# Mutating a nanobody against the sulfur carrier protein ThiS

The nanobody in this study covered a surface of Mucispirillum ThiS made of short strands, their adjoining loops and the glycine-rich C-terminal tail. Exposed hydrophobic side chains lay there among acidic and basic ones. All structures and effects on binding described here were computed, and none was measured.

Target sequence: MNVKINGENHTFNDNITLENIIKELNITINSIVAEVNGQVITKEKFSNTVIKDNDVIELIKFVGGG

Starting nanobody: QVQLVESGGGLVQAGGSLRLSCAASGSISSFSVMGWYRQAPGKQRDFLAVISRNGSPSYADSVKGRFTISRDNAKNTAYLQMNSLKVEDTAVYYCAAGEPRLHEGDYWGQGTQVTVSS

This is the structural model for those sequences.
């Protein structure tokens, strides 16, 4: 499936979670939040957020998350 | 240059309400998210809420149902409406903001004190 992450196209297996995408991109989870199609997802929900074809993801550094 | 300035803190009785404001200087299109955290003396920073530019909020479980985050993109301002305040909500409340795409754009303010008395 095709997913846009931070303005760039990526390809992943179907039914991948946001947590697994972040790990595949080698990104440190502790200081980020995500937007999936404009909806904010915090790190405790990354493992329960299944990404769909053509989703638009923005990964954002956010110190308040800790 | 970006600055975040918190206001609206103060002394309030338990069960009361306060509304915090965070005014950001700089381009509104620079911030994907704005949010709030707090820190009480001798404690770790406590995440509270975050809101996207599109108005999508997320809350920590400890404040869900009591606190409401909002933002006014025209004013570069985020708000935290705090209802049903408890003594344990006493802390310095900090605003934070993040730029898109993991750029070095996370910012935070000086803090505003909130004191909840019983």
């Amino acid at each position: 499936m095709n997913v846009k992450i931070n303005g760039e196209n990526h390809t992943f297996n179907d039914n991948i979670t946001l947590e697994n995408i972040i790990k595949e991109l080698n990104i440190t989870i502790n200081s980020i939040v995500a937007e999936v199609n404009g909806q904010v997802i915090t790190k405790e929900k990354f493992s329960n957020t299944v990404i769909k074809d053509n989703d638009v993801i923005e990964l954002i550094k956010f110190v308040g998350g800790g | 240059q970006v600055q975040l300035v918190e206001s609206g803190g103060g002394l309030v009785q338990a069960g009361g309400s306060l509304r915090l404001s965070c005014a950001a200087s700089g381009s509104i299109s620079s911030f994907s998210v704005m949010g709030w955290y707090r820190q009480a003396p001798g404690k770790q920073r406590d995440f509270l809420a975050v809101i996207s530019r599109n108005g999508s909020p997320s809350y920590a479980d400890s404040v869900k149902g009591r606190f409401t985050i909002s933002r006014d993109n025209a004013k570069n301002t985020a708000y935290l409406q705090m209802n049903s305040l408890k003594v344990e909500d006493t802390a310095v409340y900090y605003c934070a903001a993040g730029e898109p795409r993991l750029h070095e754009g996370d910012y935070w303010g000086q803090g505003t004190q909130v004191t909840v008395s019983s």

Residues are numbered sequentially along each chain, without an antibody numbering scheme. At the start, the binder's CDR1 and CDR2 loops lay near target Glu35 and Val40, while CDR3 ran along target Leu59 to Val63. Each trial mutated the best design so far, called the reference, and was compared with it.

## Trial 1: Glu99Leu + Asp106Phe

The variant carrying Glu99Leu + Asp106Phe ranked worse than the starting design and was dropped. In CDR3, Glu99 had grazed target Ile60 and Lys61, and Asp106 had rested against target Lys61 and Val63. Removing both acids near a lysine may have cost electrostatic attraction, but the variant had no reliable placement in which to check this.

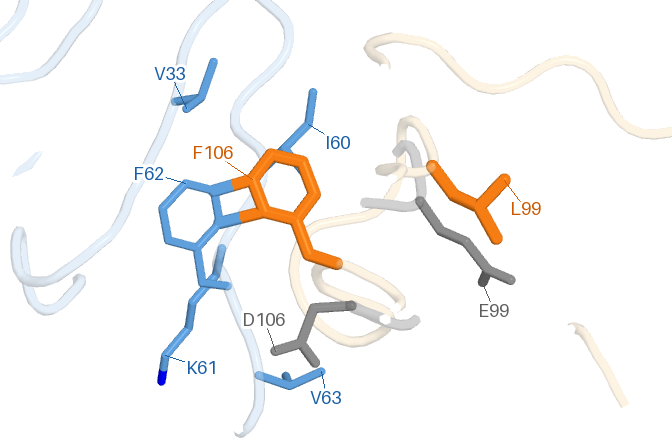
Asp106Phe and Glu99Leu near target Ile60, Lys61 and Val63, with old side chains in gray, new ones in orange and target residues in blue. Here and below, any dashes link polar atoms that lie close in one sampled model; some don't hold up in repeat predictions, and the text doesn't count them.

## Trial 2: Ser52Thr + Ser58Pro

Ser52Thr + Ser58Pro, both in CDR2, scored below the reference. Ser52 had touched target Glu35 and Ser58 target Val40, whereas the variant's binding mode was uncertain. Proline restricts the backbone and lacks an amide hydrogen, so it may have distorted this stretch, although the threonine could also have contributed.

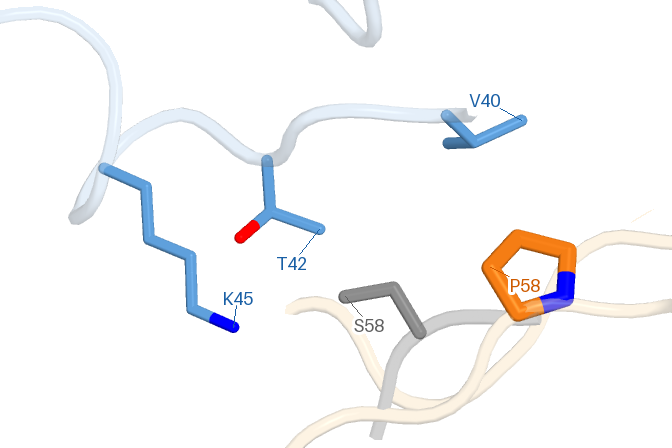
Ser58Pro beside target Val40, Thr42 and Lys45.

## Trial 3: Ser58Ala + Leu102Ile

With Ser58Ala + Leu102Ile, the design ranked about level with the reference, which was retained. Ala58 still met target Val40. Leu102 in CDR3 had nestled among target Ile27, Ile32, Leu59, Ile60 and Lys61, with a backbone hydrogen bond to Leu59, but Ile102 made no consistent contact. The binder also lost contact with target Asn6, Val33 and Gln39. These losses leave the level outcome unexplained.

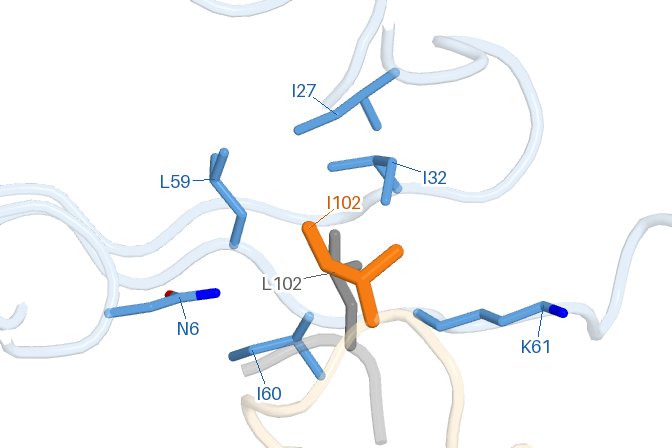
Leu102Ile among target Ile27, Ile32, Leu59, Ile60 and Lys61.

## Trial 4: Val50Ile + Asn54Met + Leu102Tyr

Val50Ile + Asn54Met + Leu102Tyr ranked worse, with no dependable docking. In CDR2, Val50 had lain against target Phe62, and Asn54 had only skimmed target Gly38. Isoleucine may have crowded that phenylalanine, or tyrosine may have been too bulky for the hydrophobic patch around binder position 102. The trial could not separate these possibilities.

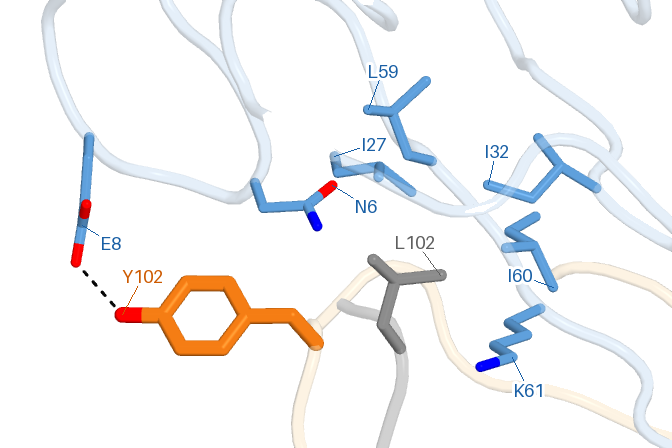
Leu102Tyr near target Ile27, Ile32 and Leu59.

## Trial 5: Ser58Tyr + Leu102Glu

The combination Ser58Tyr + Leu102Glu also scored below the reference and gave no settled complex. It put a large ring where serine had met target Val40, and a carboxylate where leucine had met target Ile27, Ile32 and Leu59. Burying a charge among hydrocarbon side chains is costly, which made the glutamate a plausible cause.

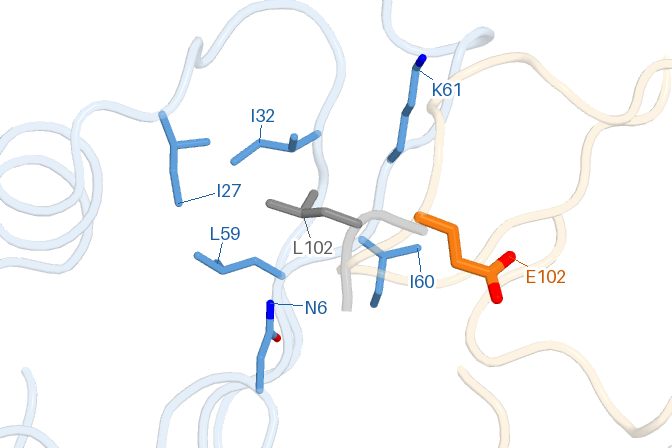
Leu102Glu near target Ile27, Ile32 and Leu59, with the variant laid onto the reference's pose.

## Trial 6: Glu99Trp + Pro100Met

Introducing Glu99Trp + Pro100Met into CDR3 made the design rank worse. Both original residues had been peripheral, Glu99 near target Ile60 and Lys61, and Pro100 near target Glu58 to Ile60. The variant could not be placed with confidence. Added bulk or the loss of proline's rigidity may have changed the loop's shape.

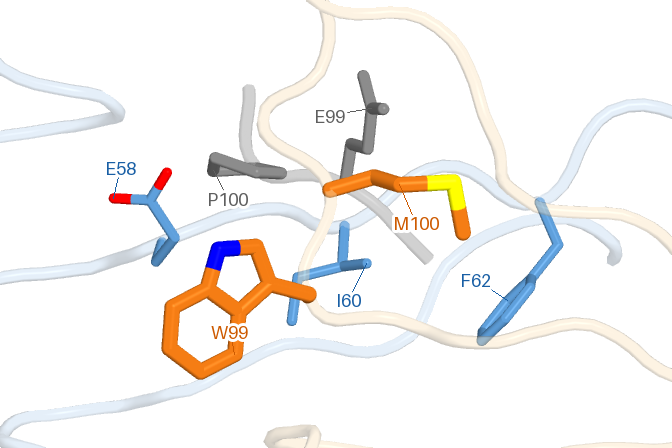
Pro100Met and Glu99Trp near target Glu58, Ile60 and Phe62.

## Trial 7: Ser52Asn + Arg101Gly

Ser52Asn + Arg101Gly scored above the starting design and became the reference. Ser52 had merely touched target Glu35. The longer amide of Asn52 hydrogen-bonded to that glutamate and to the backbone of target Gly38, and it also reached target Val40. Nearby, binder Ser58 gained a hydrogen bond to target Thr42.

In CDR3, losing Arg101 removed a salt bridge to target Glu58 and a contact with target Asn6. The backbone bonds from binder positions 101 and 102 to target Leu59 gave way to one between Gly101 and target Lys61. Better CDR2 bonding, a more flexible CDR3 or both may have outweighed the losses.

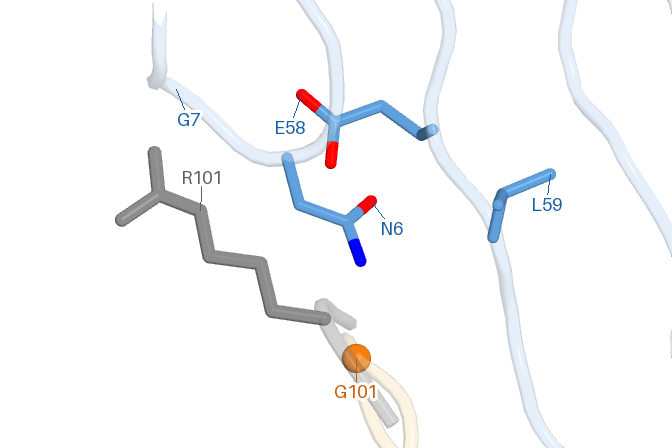
Arg101Gly near target Asn6, Glu58 and Leu59.

## Trial 8: Asn52Ser + Ala96Val + Leu102Thr

Asn52Ser + Ala96Val + Leu102Thr ranked far worse than the new reference, and its placement was unreliable. The mutations removed the amide that had bonded to target Glu35 and Gly38, and enlarged a CDR3 residue lying against target Phe62. They also put a small polar side chain where leucine had met target Ile27, Ile29, Leu59 and Ile60. Any of these could have contributed.

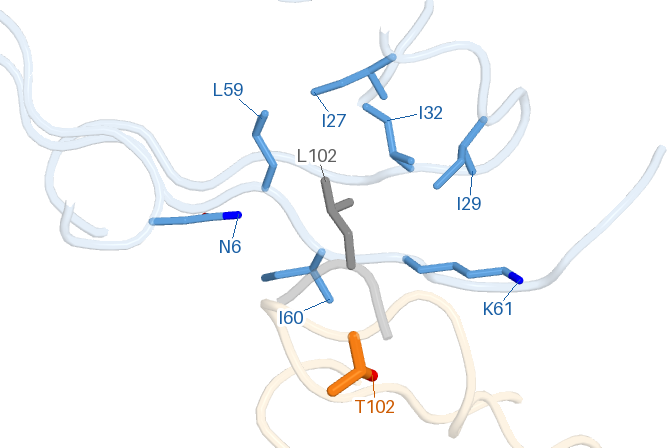
Leu102Thr near target Ile27, Ile29, Leu59 and Ile60, with the variant superimposed on the reference's pose.

## Trial 9: Asn52Ser + Asp106Val

Pairing Asn52Ser with Asp106Val gave a design that scored below the reference. Ser52 still touched target Glu35 but lacked asparagine's hydrogen bonds and its contact with target Val40. Asp106, which had formed a salt bridge with target Lys61 in this reference, gave way to a valine lying against Lys61 and Phe62. The new nonpolar contact apparently did not repay the lost polar ones.

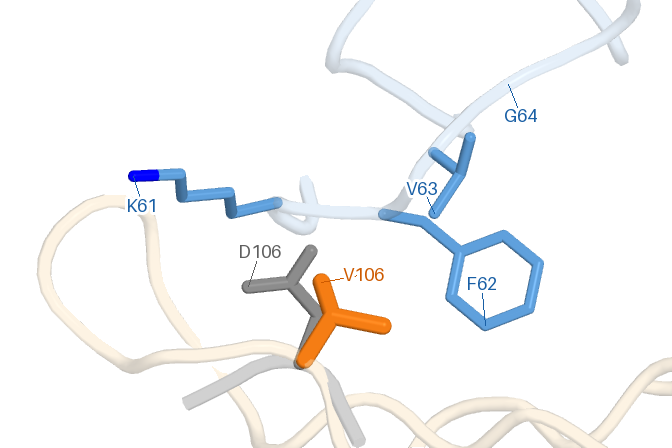
Asp106Val beside target Lys61, Phe62 and Val63.

## Trial 10: Tyr59Ile + Gly98Asp + Asp106Asn

The triple mutant Tyr59Ile + Gly98Asp + Asp106Asn ranked worse. In CDR2, position 59 lost its faint contact with target Glu44. Asp98 and Asn106 both settled against target Phe62, and the salt bridge to target Lys61 disappeared. In the framework, Trp108 reached target Gly64 while Tyr37 left target Val63. Polar groups, especially a carboxylate, were probably poor neighbors for the phenylalanine ring.

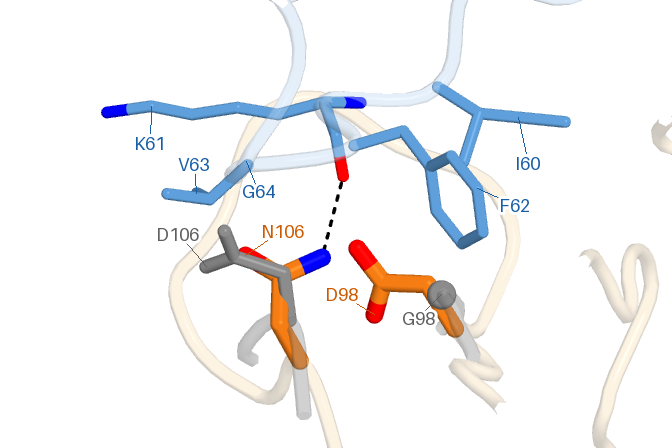
Asp106Asn and Gly98Asp around target Lys61 and Phe62.

## Trial 11: Val50Phe + Ser56Leu

Val50Phe + Ser56Leu scored far below the reference and yielded no trustworthy complex. Ser56 in CDR2 had hydrogen-bonded to target Gln39 and the backbone of target Val40, and leucine has no side-chain group for such bonds. A phenylalanine may also have overfilled the space that Val50 occupied beside target Phe62.

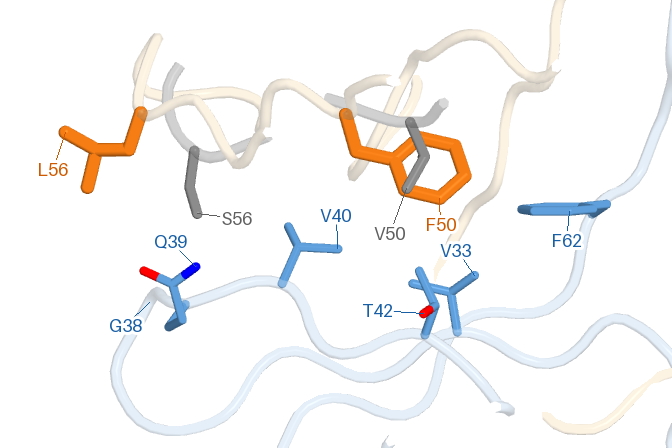
Val50Phe and Ser56Leu near target Gln39, Val40 and Phe62.

## Trial 12: Ser32Gln + Glu99Leu

Ser32Gln + Glu99Leu ranked better, and both mutations were carried forward. In the outgoing reference, Ser32 of CDR1 had touched only target Ile60. Gln32 kept that contact and extended to target Glu35, lying against it and forming a hydrogen bond. Leu99 brushed target Ile60 as lightly as glutamate had. The contacts pointed to the glutamine, although its effect was not isolated.

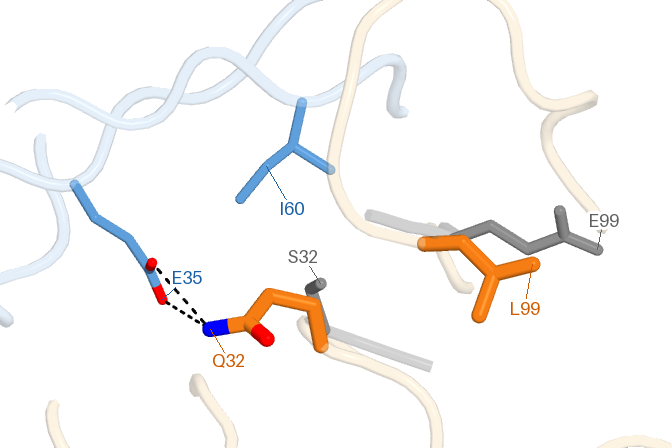
Ser32Gln and Glu99Leu near target Glu35 and Ile60.

## Trial 13: Glu104Asn + Asp106Phe

Glu104Asn + Asp106Phe scored about the same as the reference and was not adopted. Position 104 in CDR3 stayed at the fringe of target Lys61. Phe106 kept aspartate's contacts with target Lys61 and Val63 and added Phe62, which binder Tyr37 now touched too. However, binder Gly101 lost its backbone hydrogen bonds to target Glu58 and Leu59, so gains and losses may have canceled.

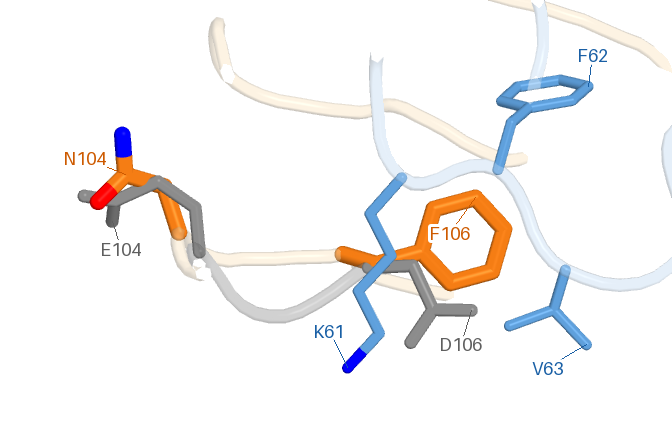
Asp106Phe and Glu104Asn beside target Lys61, Phe62 and Val63.

## Trial 14: Phe31Ile + Val33Leu + Asp106Phe

The design with Phe31Ile + Val33Leu + Asp106Phe ranked far better and took over as the reference. Position 31 in CDR1 had no lasting target contact before or after. Leu33 kept valine's contacts with target Ile60 and Phe62 and also reached the target's own Val33. Phe106 lay against target Phe62 and Val63, whereas aspartate had met Lys61 and Val63.

The framework engaged further as well. Binder Tyr37 touched target Phe62 and hydrogen-bonded to the backbone of Val63, while binder Phe47 reached target Gly66. Binder Gln32, Ala96 and Gly101 lost interactions with target Ile60, Phe62 and Glu58, respectively. Fuller hydrophobic enclosure of Phe62 was a likely reason for the gain. Since Phe106 had brought no net benefit in trial 13, the combination seemed to matter.

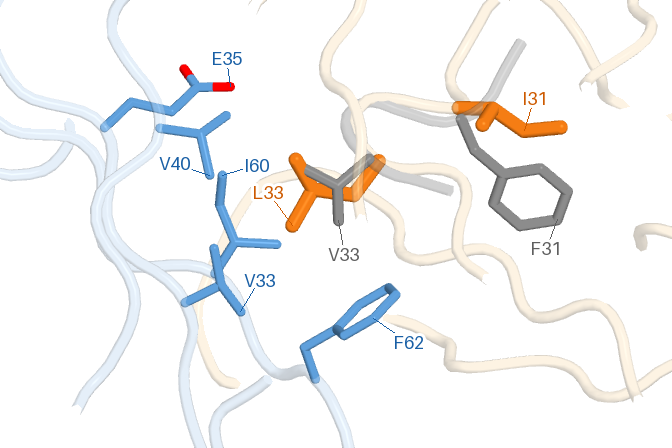
Val33Leu and Phe31Ile near target Val33, Ile60 and Phe62.

## Trial 15: Pro57Ala + Ser58Gln

Pro57Ala + Ser58Gln scored above the reference and replaced it. Ala57 gave up proline's marginal contact with target Val40. Ser58 had touched and hydrogen-bonded to target Thr42, whereas Gln58 stretched across target Val40, Thr42 and Lys45, bonding to the Val40 backbone and to Lys45. Binder Phe106 also regained contact with target Lys61. Glutamine's reach probably helped, and removing proline may have let the backbone adjust.

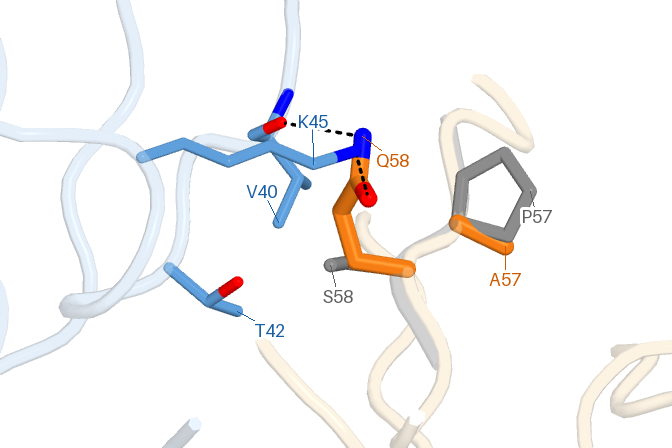
Ser58Gln and Pro57Ala beside target Val40, Thr42 and Lys45.

## Trial 16: Asn52Gly + Ala96Gly

The double glycine mutant Asn52Gly + Ala96Gly ranked worse. Gly52 lost the hydrogen bonds to target Glu35 and Gly38 and only grazed Glu35 and Val40. Position 96 remained in marginal contact with target Phe62. Binder Asn54 picked up a bond to the target Gly38 backbone, and Gln32 and Leu33 added contacts, while Phe106 left target Lys61. The neighbors apparently could not make up for the missing asparagine.

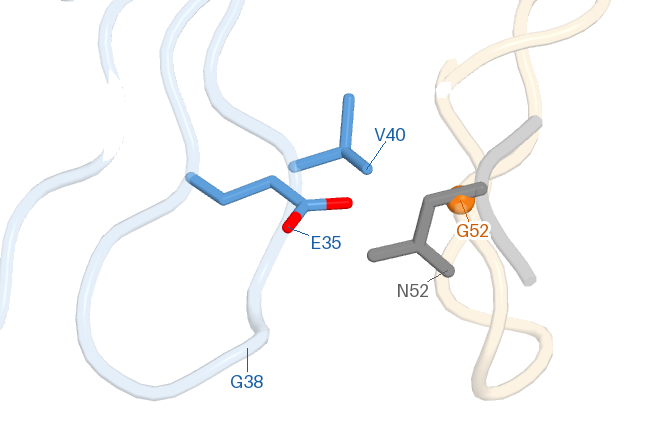
Asn52Gly near target Glu35, Gly38 and Val40.

## Trial 17: Asn52Ser + Phe106Tyr

With Asn52Ser + Phe106Tyr, the design scored far below the reference. Ser52 only skimmed target Glu35, Gly38 and Val40, and binder Asn54 again bonded to Gly38. Binder Gln58 lost its hydrogen bond to target Lys45, and framework contacts shifted. Tyr106 touched the same target residues as phenylalanine, Lys61 to Val63. Weakened CDR2 bonding was the visible change, but a penalty for the added hydroxyl could not be excluded.

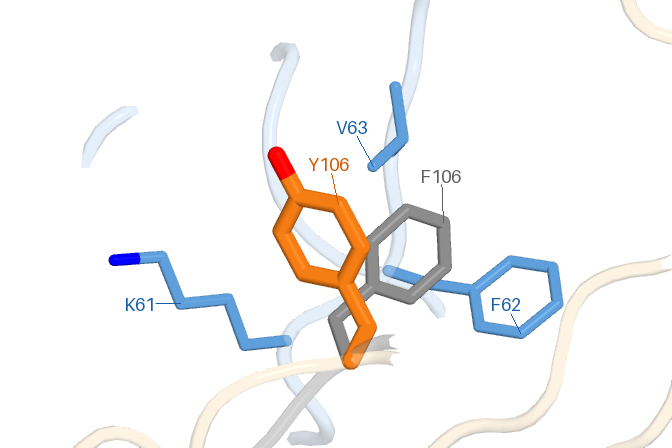
Phe106Tyr beside target Lys61, Phe62 and Val63.

## Trial 18: Val50His + Leu99Val

Val50His + Leu99Val ranked far worse and left the docking uncertain. Leu99 had made only glancing contact with target Ile60, whereas Val50 had sat directly against target Phe62. A larger, polar histidine probably fitted that space poorly, in keeping with the losses in the variants carrying isoleucine or phenylalanine there.

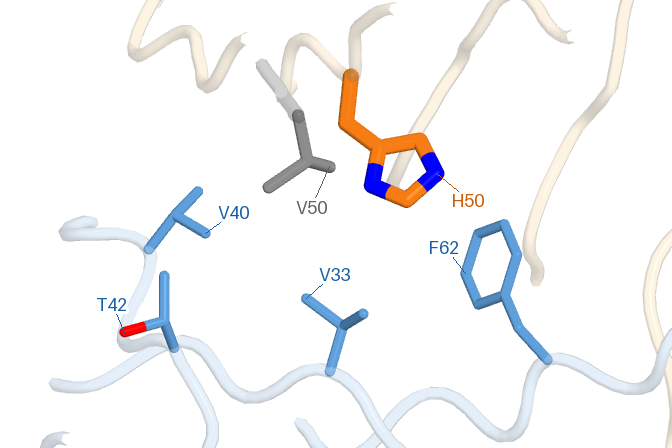
Val50His near target Val33, Val40 and Phe62.

## The final design and what ThiS wants from a binder

The best design came from trial 15. It ranked far better than the start and had a confidently predicted interface. It carried Phe31Ile + Ser32Gln + Val33Leu + Ser52Asn + Pro57Ala + Ser58Gln + Glu99Leu + Arg101Gly + Asp106Phe.

Final nanobody: QVQLVESGGGLVQAGGSLRLSCAASGSISSIQLMGWYRQAPGKQRDFLAVINRNGSAQYADSVKGRFTISRDNAKNTAYLQMNSLKVEDTAVYYCAAGLPGLHEGFYWGQGTQVTVSS

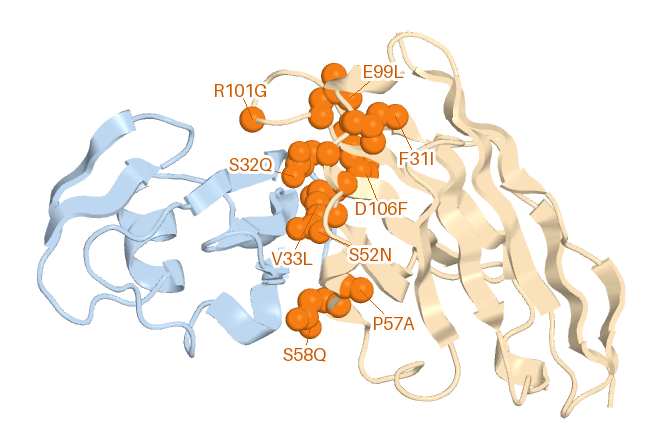
The whole final complex, with the target in pale blue, the binder in pale orange and side chains that differ from the start as orange spheres.

The predictions favored a hydrophobic enclosure for target Phe62, formed by binder Leu33, Tyr37, Val50 and Phe106. Beside it, binder Phe47 covered target Gly65 and Gly66. In CDR3, Gly101 paired with the backbone of target Lys61, and the nonpolar Leu102 met target Ile27 and Leu59.

Along target Glu35 to Lys45, the predictions favored neutral hydrogen-bonding side chains of suitable length. Binder Gln32 and Asn52 engaged target Glu35, Ser56 bonded to target Gln39 and Val40, and Gln58 spanned target Val40 to Lys45.

The predictions disfavored variants that enlarged binder Val50, shortened Asn52, replaced Ser56 with leucine, or put a polar or charged residue at position 102. Because mutations always came in groups, these patterns were better supported than any claim about a single residue.